# Mutations in a nanobody designed against a STAS domain-containing protein

The target is a STAS domain-containing protein from Planctomycetota.

Target sequence: MGIRLFSEDILMIDLPPQPQQSDEFETLNTMLGDTVDCDVVMNFSSVEMLTSESICGLLILAKLLGGAGHELVLCGLPPAINDIFVRTGLLSVFTFADTQAEALARVQGDEVSCTGA

Starting nanobody, numbered sequentially along the chain: QVQLQESGGGLVQAGGSLRLSCAASGNIDSIKLMGWYRQAPGKEREFVAGIMRSGVTFYADSVKGRFTISRDNAKNTVYLQMNSLKPEDTAVYYCAVFVDSELGPEGFLEYWGQGTQVTVSS

The predicted pose of the binder on its target:
Amino acid sequence: MGIRLFSEDILMIDLPPQPQQSDEFETLNTMLGDTVDCDVVMNFSSVEMLTSESICGLLILAKLLGGAGHELVLCGLPPAINDIFVRTGLLSVFTFADTQAEALARVQGDEVSCTGA
Amino acid sequence: QVQLQESGGGLVQAGGSLRLSCAASGNIDSIKLMGWYRQAPGKEREFVAGIMRSGVTFYADSVKGRFTISRDNAKNTVYLQMNSLKPEDTAVYYCAVFVDSELGPEGFLEYWGQGTQVTVSS
């Protein structure tokens, strides 16, 4: 329910609240593990809690996408969740946008793939 | 409940190498992620390298190809091998661990070492 295609080249993800986050990351890794051909925008607006396991899932996803030449943009972070990235020193590791619309604009503007349509 | 002991910092000339160590003790079974961070004077603390319990590693772009993080599970110790050091690598290097806990904000606690100074002279 939280994963949808915005276009052929962009996957939109609404990250669920805990405890469903681990299952969501596992699903994503399975879906993307063989062929990574899209950028990902991940919306945190429903997230109340972010565990170390969820942070690891994000790092794995970012590594997978980056290795394939694709971008991960995190958006809609509530202030308390943003503070986790500040406290862990991981703000520079990920790409952020304030809103889903801004995240989409960033991904569409930074997309240099061969997609002509 | 987690104690971290850092070692291996020092003064080294540009192009040289250092190996940092971080030994973890206490309630170590809850640790999912260990990492190295650094803070230069007047700058924000930045991520350097991390290693998950599974052995998966990840690095900041500024250190890829020069630094290698590894772990020794028997000693509960994480290492940062730093090669081809540059003056801009000069900073206090911190080891950190991250654990899930209902006692922390948003179910999350971090533990930090005291830091070890790395100084790279030109």

All structures and binding effects described here are computed rather than measured.

## 1. V56Q and E106Y

For V56Q with E106Y, the predicted change in binding over the starting design is an increase. In CDR2, V56 only grazes target K63, whereas Q56 rests on target I60. In CDR3, Y106 keeps the glutamate's contact with target I84 and adds A80. An aromatic ring plausibly suits this nonpolar patch better than a carboxylate, although neither mutation is tested alone. This variant becomes the template, the design on which further mutations are made.

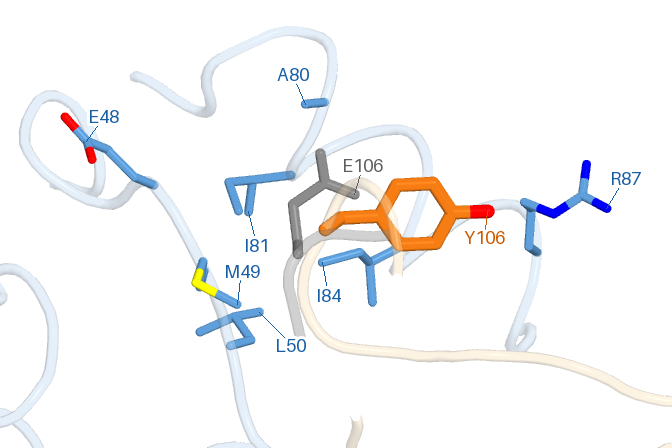
E106Y, with the old side chain in gray, the new one in orange and target residues, including A80, I81 and I84, in blue. These views use one predicted model apiece and draw its polar contacts as dashes; some don't hold up in repeat predictions, and the text doesn't count them.

## 2. K32T, M52I and L109M

Relative to the template, K32T, M52I and L109M strengthen the predicted association. The pose shifts, and T32 in CDR1 forms a hydrogen bond with target S52, against which the lysine only packs. Binder M52 lies along target S52, I55, C56 and L59, while the branched I52 settles on C56 and I60. Position 109 in CDR3 has no stable contact before or after. The gain may reflect the new hydrogen bond, the repacking or both. All three mutations are carried forward.

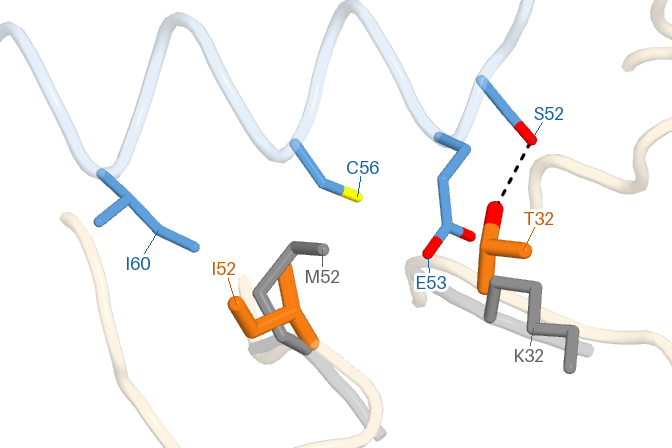
M52I and K32T near target S52, E53, C56 and I60, with the old binder superposed on the new pose.

## 3. I52L, V99A and D100L

Modeling suggests that with I52L, V99A and D100L the binder loses much of its affinity. No reliable pose emerges, so only the template's contacts can be interpreted. There, I52 covers target C56 and I60, V99 skims target S52, and D100 hydrogen-bonds to the target's S52 side chain and the backbone of S52 and E53. A leucine side chain cannot form such bonds, but the altered branching at binder position 52 could also be responsible. The template is kept.

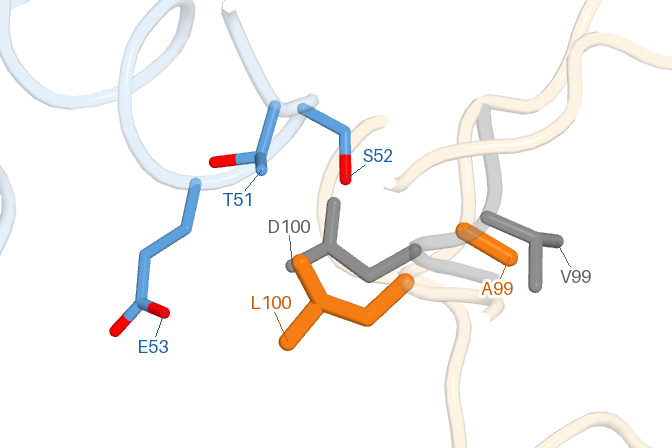
D100L and V99A beside target T51, S52 and E53.

## 4. F58V and D100G

F58V and D100G make the computed interaction far weaker than the template's, and the binder cannot be placed with confidence. In the template, the F58 ring in CDR2 spans target L59, I60 and K63, a surface that valine is probably too small to cover. Glycine also removes the polar side chain of D100 and may make CDR3 more flexible. Neither mutation is retained.

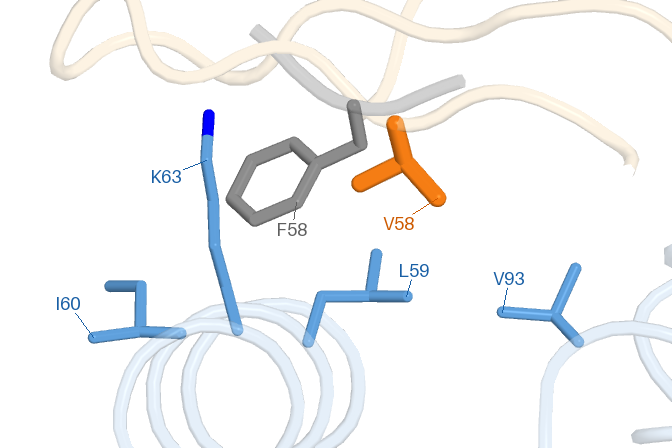
F58V with target L59, I60, K63 and V93.

## 5. F98L and F108N

Engineered into the template, F98L and F108N are predicted to tighten binding. In CDR3, L98 keeps the contact with target T88 and exchanges S52 for I55. F108 covers target L50, T51, S52, I55, I84 and T88, whereas N108 merely brushes R87.

Binder M109, previously without a stable contact, now takes over most of that surface. The flexible methionine may fit it better once both rings are gone. Binder R53 also gains a salt bridge to target E53, and the V99 backbone a hydrogen bond to target S52, while D100 loses part of its hold on that serine. This variant is the new template.

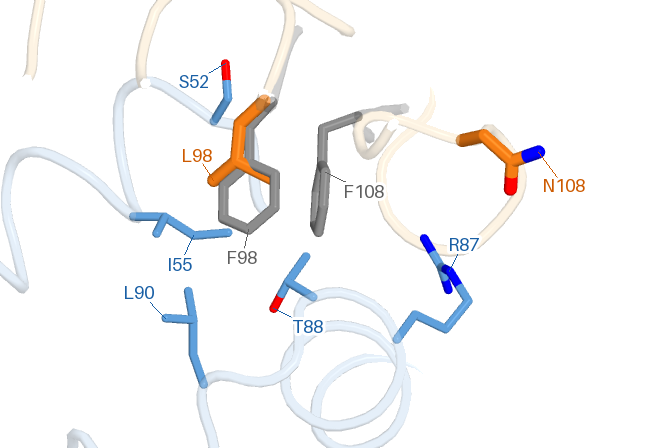
F108N and F98L near target S52, I55, R87 and T88, with the old binder superposed on the new pose.

## 6. E102I and L103I

For E102I with L103I, the predicted change in binding is negligible. Both original CDR3 residues lie at the margin of target M49, and neither isoleucine makes a lasting contact, so the added hydrophobic surface apparently has no partner. The salt bridge from binder R53 to target E53 disappears without evident cost. The template is unchanged.

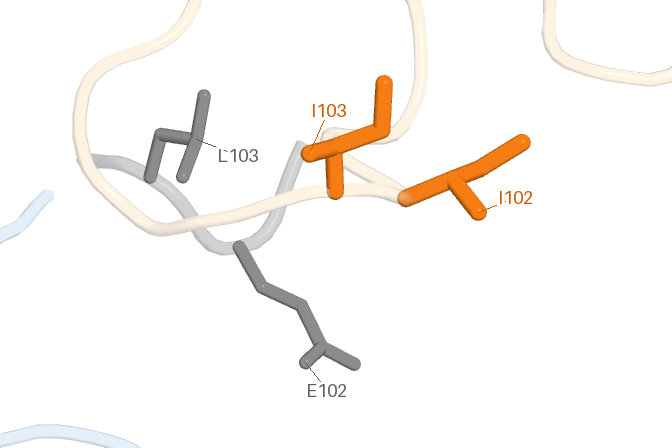
E102I and L103I, with the old binder superposed on the new pose and no target residue close enough to draw.

## 7. T57I, F58Q and L98Y

Relative to the template, T57I, F58Q and L98Y greatly weaken the modeled association, leaving no dependable pose. T57 bonds to target K63 through its backbone, which isoleucine could in principle preserve. Likelier causes are the polar glutamine replacing the ring on target L59 and I60, or a bulky, hydroxyl-bearing tyrosine where L98 meets target I55 and T88. The variant is set aside.

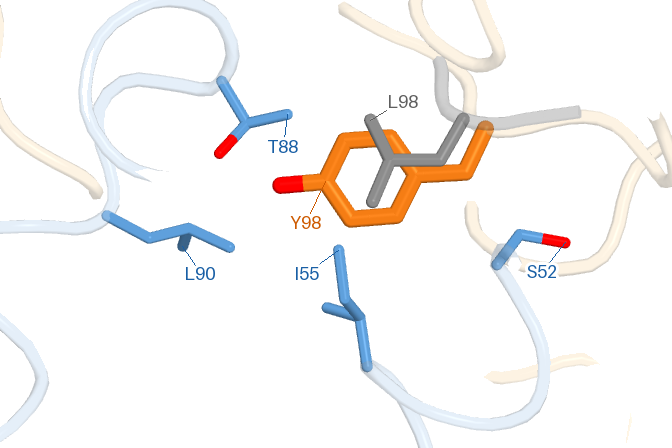
L98Y among target S52, I55, T88 and L90.

## 8. T32F and E110K

Modeling suggests that the binder loses affinity with T32F and E110K. In a shifted pose, F32 lies against target S52 and I55 but lacks the threonine's hydrogen bond. E110 in CDR3 forms a salt bridge with target R87, whereas K110 has no persistent contact, as might be expected of a positive charge facing arginine. Either lost polar interaction could contribute, and the template stands.

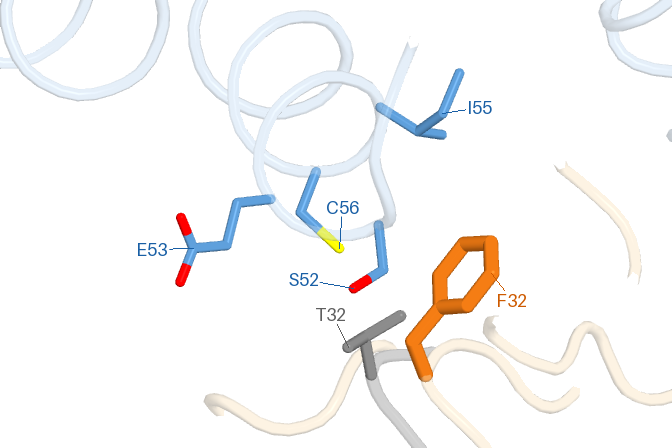
T32F beside target S52, E53, I55 and C56.

## 9. T57A and S101G

T57A and S101G make the predicted interaction weaker than the template's. A57 retains the backbone hydrogen bond to target K63, and G101 gains backbone hydrogen bonds to target S52, where the serine only grazes T51. These local contacts do not explain the decline. A rearrangement of CDR3 may, since binder M109 loses its packing on target T51 and S52. Both mutations are dropped.

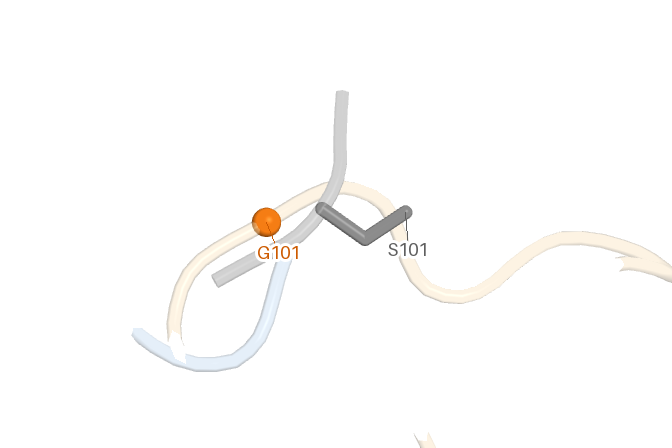
S101G, with no target residue near enough to be shown.

## 10. F58Y and D100Y

Introduced into the template, F58Y and D100Y are predicted to loosen binding sharply. The pose shifts, and Y58 keeps target L59 and K63 but loses I60, perhaps because its hydroxyl is poorly accommodated. Y100 retains the backbone hydrogen bond to target S52 and leans on target E53, which loses its salt bridge to binder R53. The two effects cannot be separated, and the template is kept.

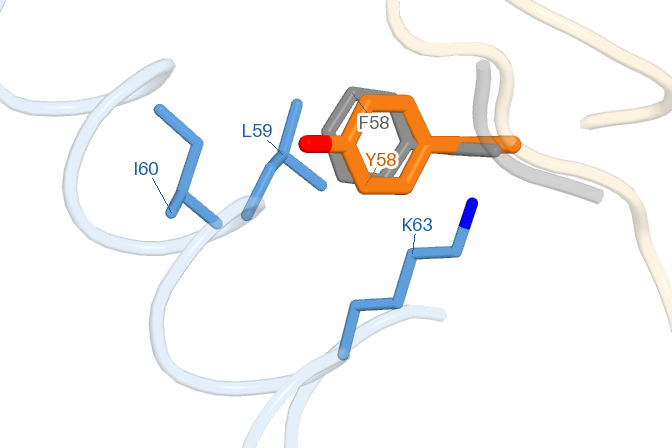
F58Y against target L59, I60 and K63.

## 11. L33Q, S101G and G104P

For L33Q, S101G and G104P, the computed change in binding is a large decrease, with no well-defined pose. L33 in CDR1 sits on target C56, a nonpolar contact that glutamine probably serves poorly. S101 and G104 scarcely reach target T51 and M49, respectively, but adding a glycine and a proline could reshape CDR3. None of the mutations is carried forward.

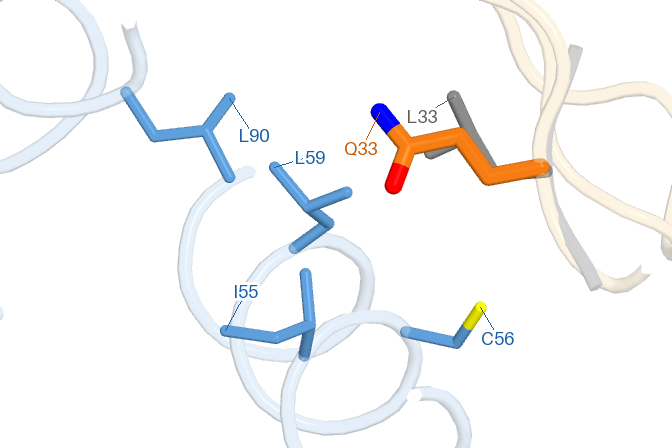
L33Q near target I55, C56, L59 and L90.

## 12. D100L and P105E

Relative to the template, D100L and P105E leave the predicted association essentially unaltered. L100 gives up a backbone hydrogen bond to target S52, but packs against target E53 and removes a like charge from its vicinity. E105 loses the proline's contacts with target A80 and I84. These effects may be small or may cancel. D100L is thus tolerated here, although variant 3, which also contains it, has different companion mutations and an earlier template. The template stays as it is.

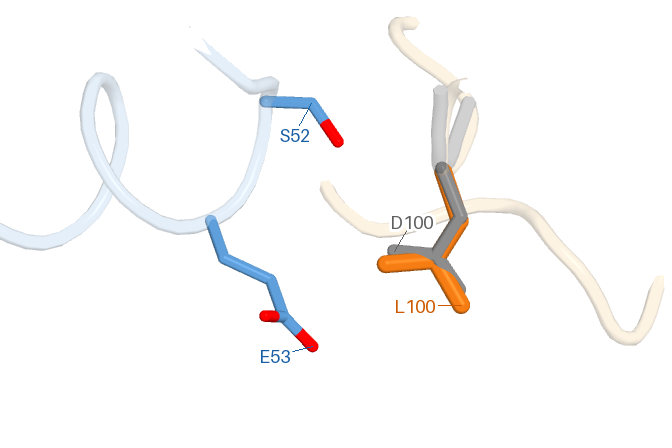
D100L beside target S52 and E53.

## 13. E102S and M109V

Modeling suggests that E102S and M109V cost the binder affinity. M109 reaches across target T51, S52, I55, I84 and T88, while the shorter V109 holds none of them. S102 gives up only a marginal contact with target M49, and this position tolerates a change in variant 6, so the loss of methionine is the likelier cause. The variant is not adopted.

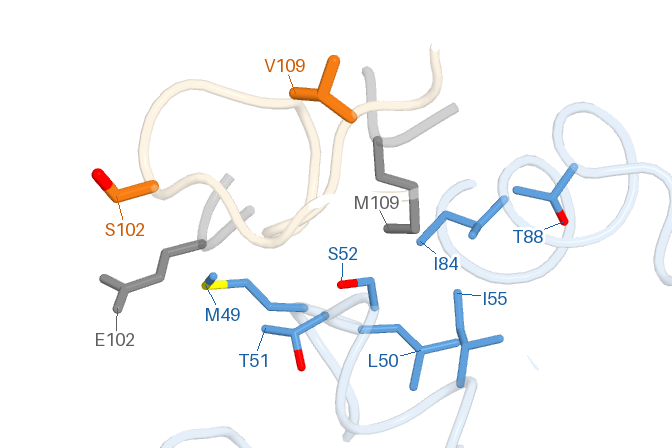
M109V and E102S with target M49, T51, S52, I55, I84 and T88.

## 14. L98N, G104E and P105K

L98N, G104E and P105K make the modeled interaction far weaker than the template's, and the binding pose is uncertain. Asparagine puts a polar amide where L98 meets target I55 and T88, which would probably be costly to bury. Charged residues also replace G104, at the edge of target M49, and P105, on target A80 and I84, possibly disturbing the loop's shape. The template is retained.

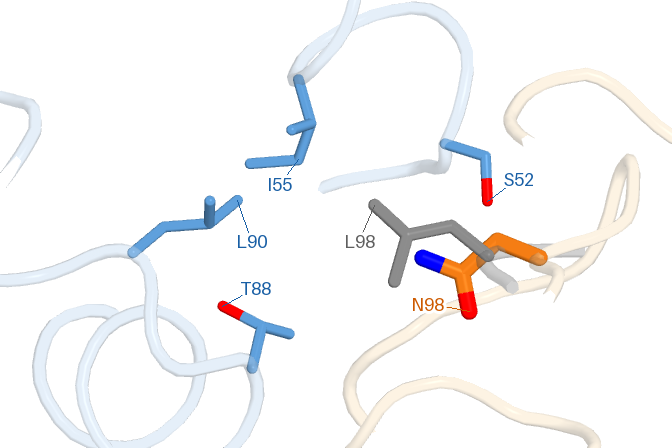
L98N among target S52, I55, T88 and L90.

## 15. G107E and M109S

Built into the template, G107E and M109S loosen predicted binding. E107 loses the glycine's backbone hydrogen bond to target R87, and the small, polar S109 vacates the surface around target I55, I84 and T88. Both new residues make only glancing contact with R87. The result agrees with variant 13 in suggesting that position 109 needs nonpolar reach. Neither mutation is kept.

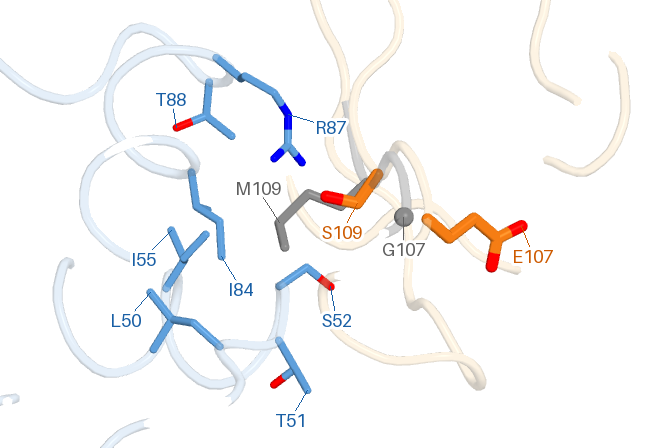
M109S and G107E near target T51, S52, I55, I84, R87 and T88.

## 16. I52L and F58Y

For I52L with F58Y, the predicted change in binding is a large decrease. L52 still contacts target C56 and I60, but Y58 keeps only target L59, losing I60 and K63. Together with variant 10, this casts suspicion on the tyrosine, although I52L also accompanies a large predicted loss in variant 3. The template is unchanged.

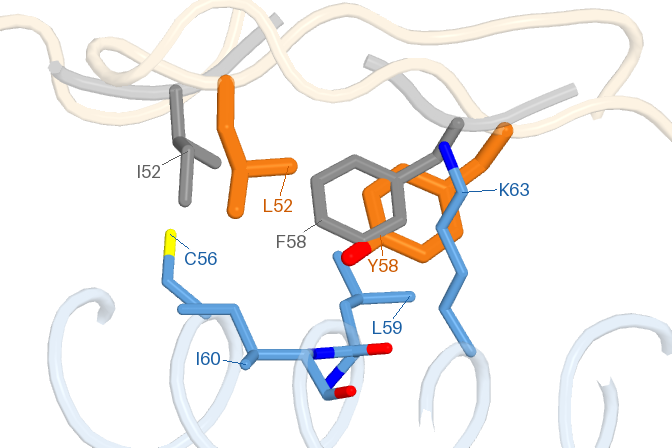
F58Y and I52L with target C56, L59, I60 and K63.

## The resulting design and the target's preferences

The best design is variant 5, which carries K32T, M52I, V56Q, F98L, E106Y, F108N and L109M. Its predicted binding is far better than that of the starting design, and its interface is modeled with moderate confidence.

Final sequence: QVQLQESGGGLVQAGGSLRLSCAASGNIDSITLMGWYRQAPGKEREFVAGIIRSGQTFYADSVKGRFTISRDNAKNTVYLQMNSLKPEDTAVYYCAVLVDSELGPYGNMEYWGQGTQVTVSS

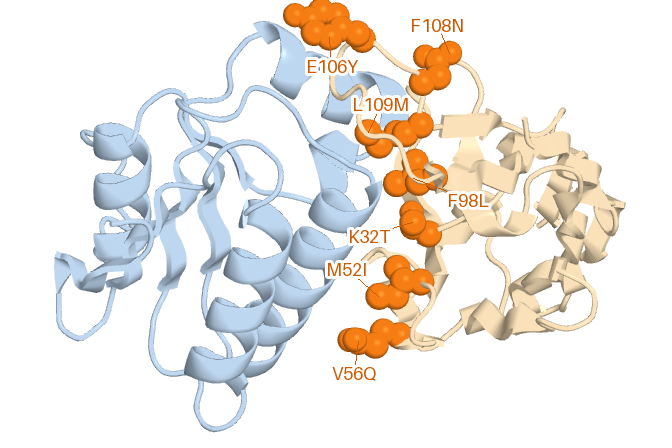
The final complex, with the target in pale blue, the binder in pale orange and side chains that differ from the start as orange spheres.

The predictions favor closely fitted nonpolar side chains over the target's helices. Binder L33 and I52 cover target C56, I52 also reaches I60, and F58 spans target L59, I60 and K63. Binder L98 and the long M109 cover the region of target I55, I84 and T88. Framework residues Y37, F47 and W112, never varied, extend the interface across target T88, G89, L90 and V93.

Around this core, the favored design has a small hydrogen-bonding residue, T32, at target S52, an acidic E110 at target R87, and backbone hydrogen bonds to target S52, K63 and R87. Binder positions 102 and 103 appear permissive, and the salt bridge from binder R53 to target E53 appears dispensable.

The predictions disfavor polar replacements at binder positions 33 and 98, short side chains at 109, and a bulky residue at 32 combined with charge reversal at 110. Because mutations are always combined, these assignments remain inferences. The most consistent warning concerns F58: every variant that replaces it, even with tyrosine, is predicted to bind far more weakly.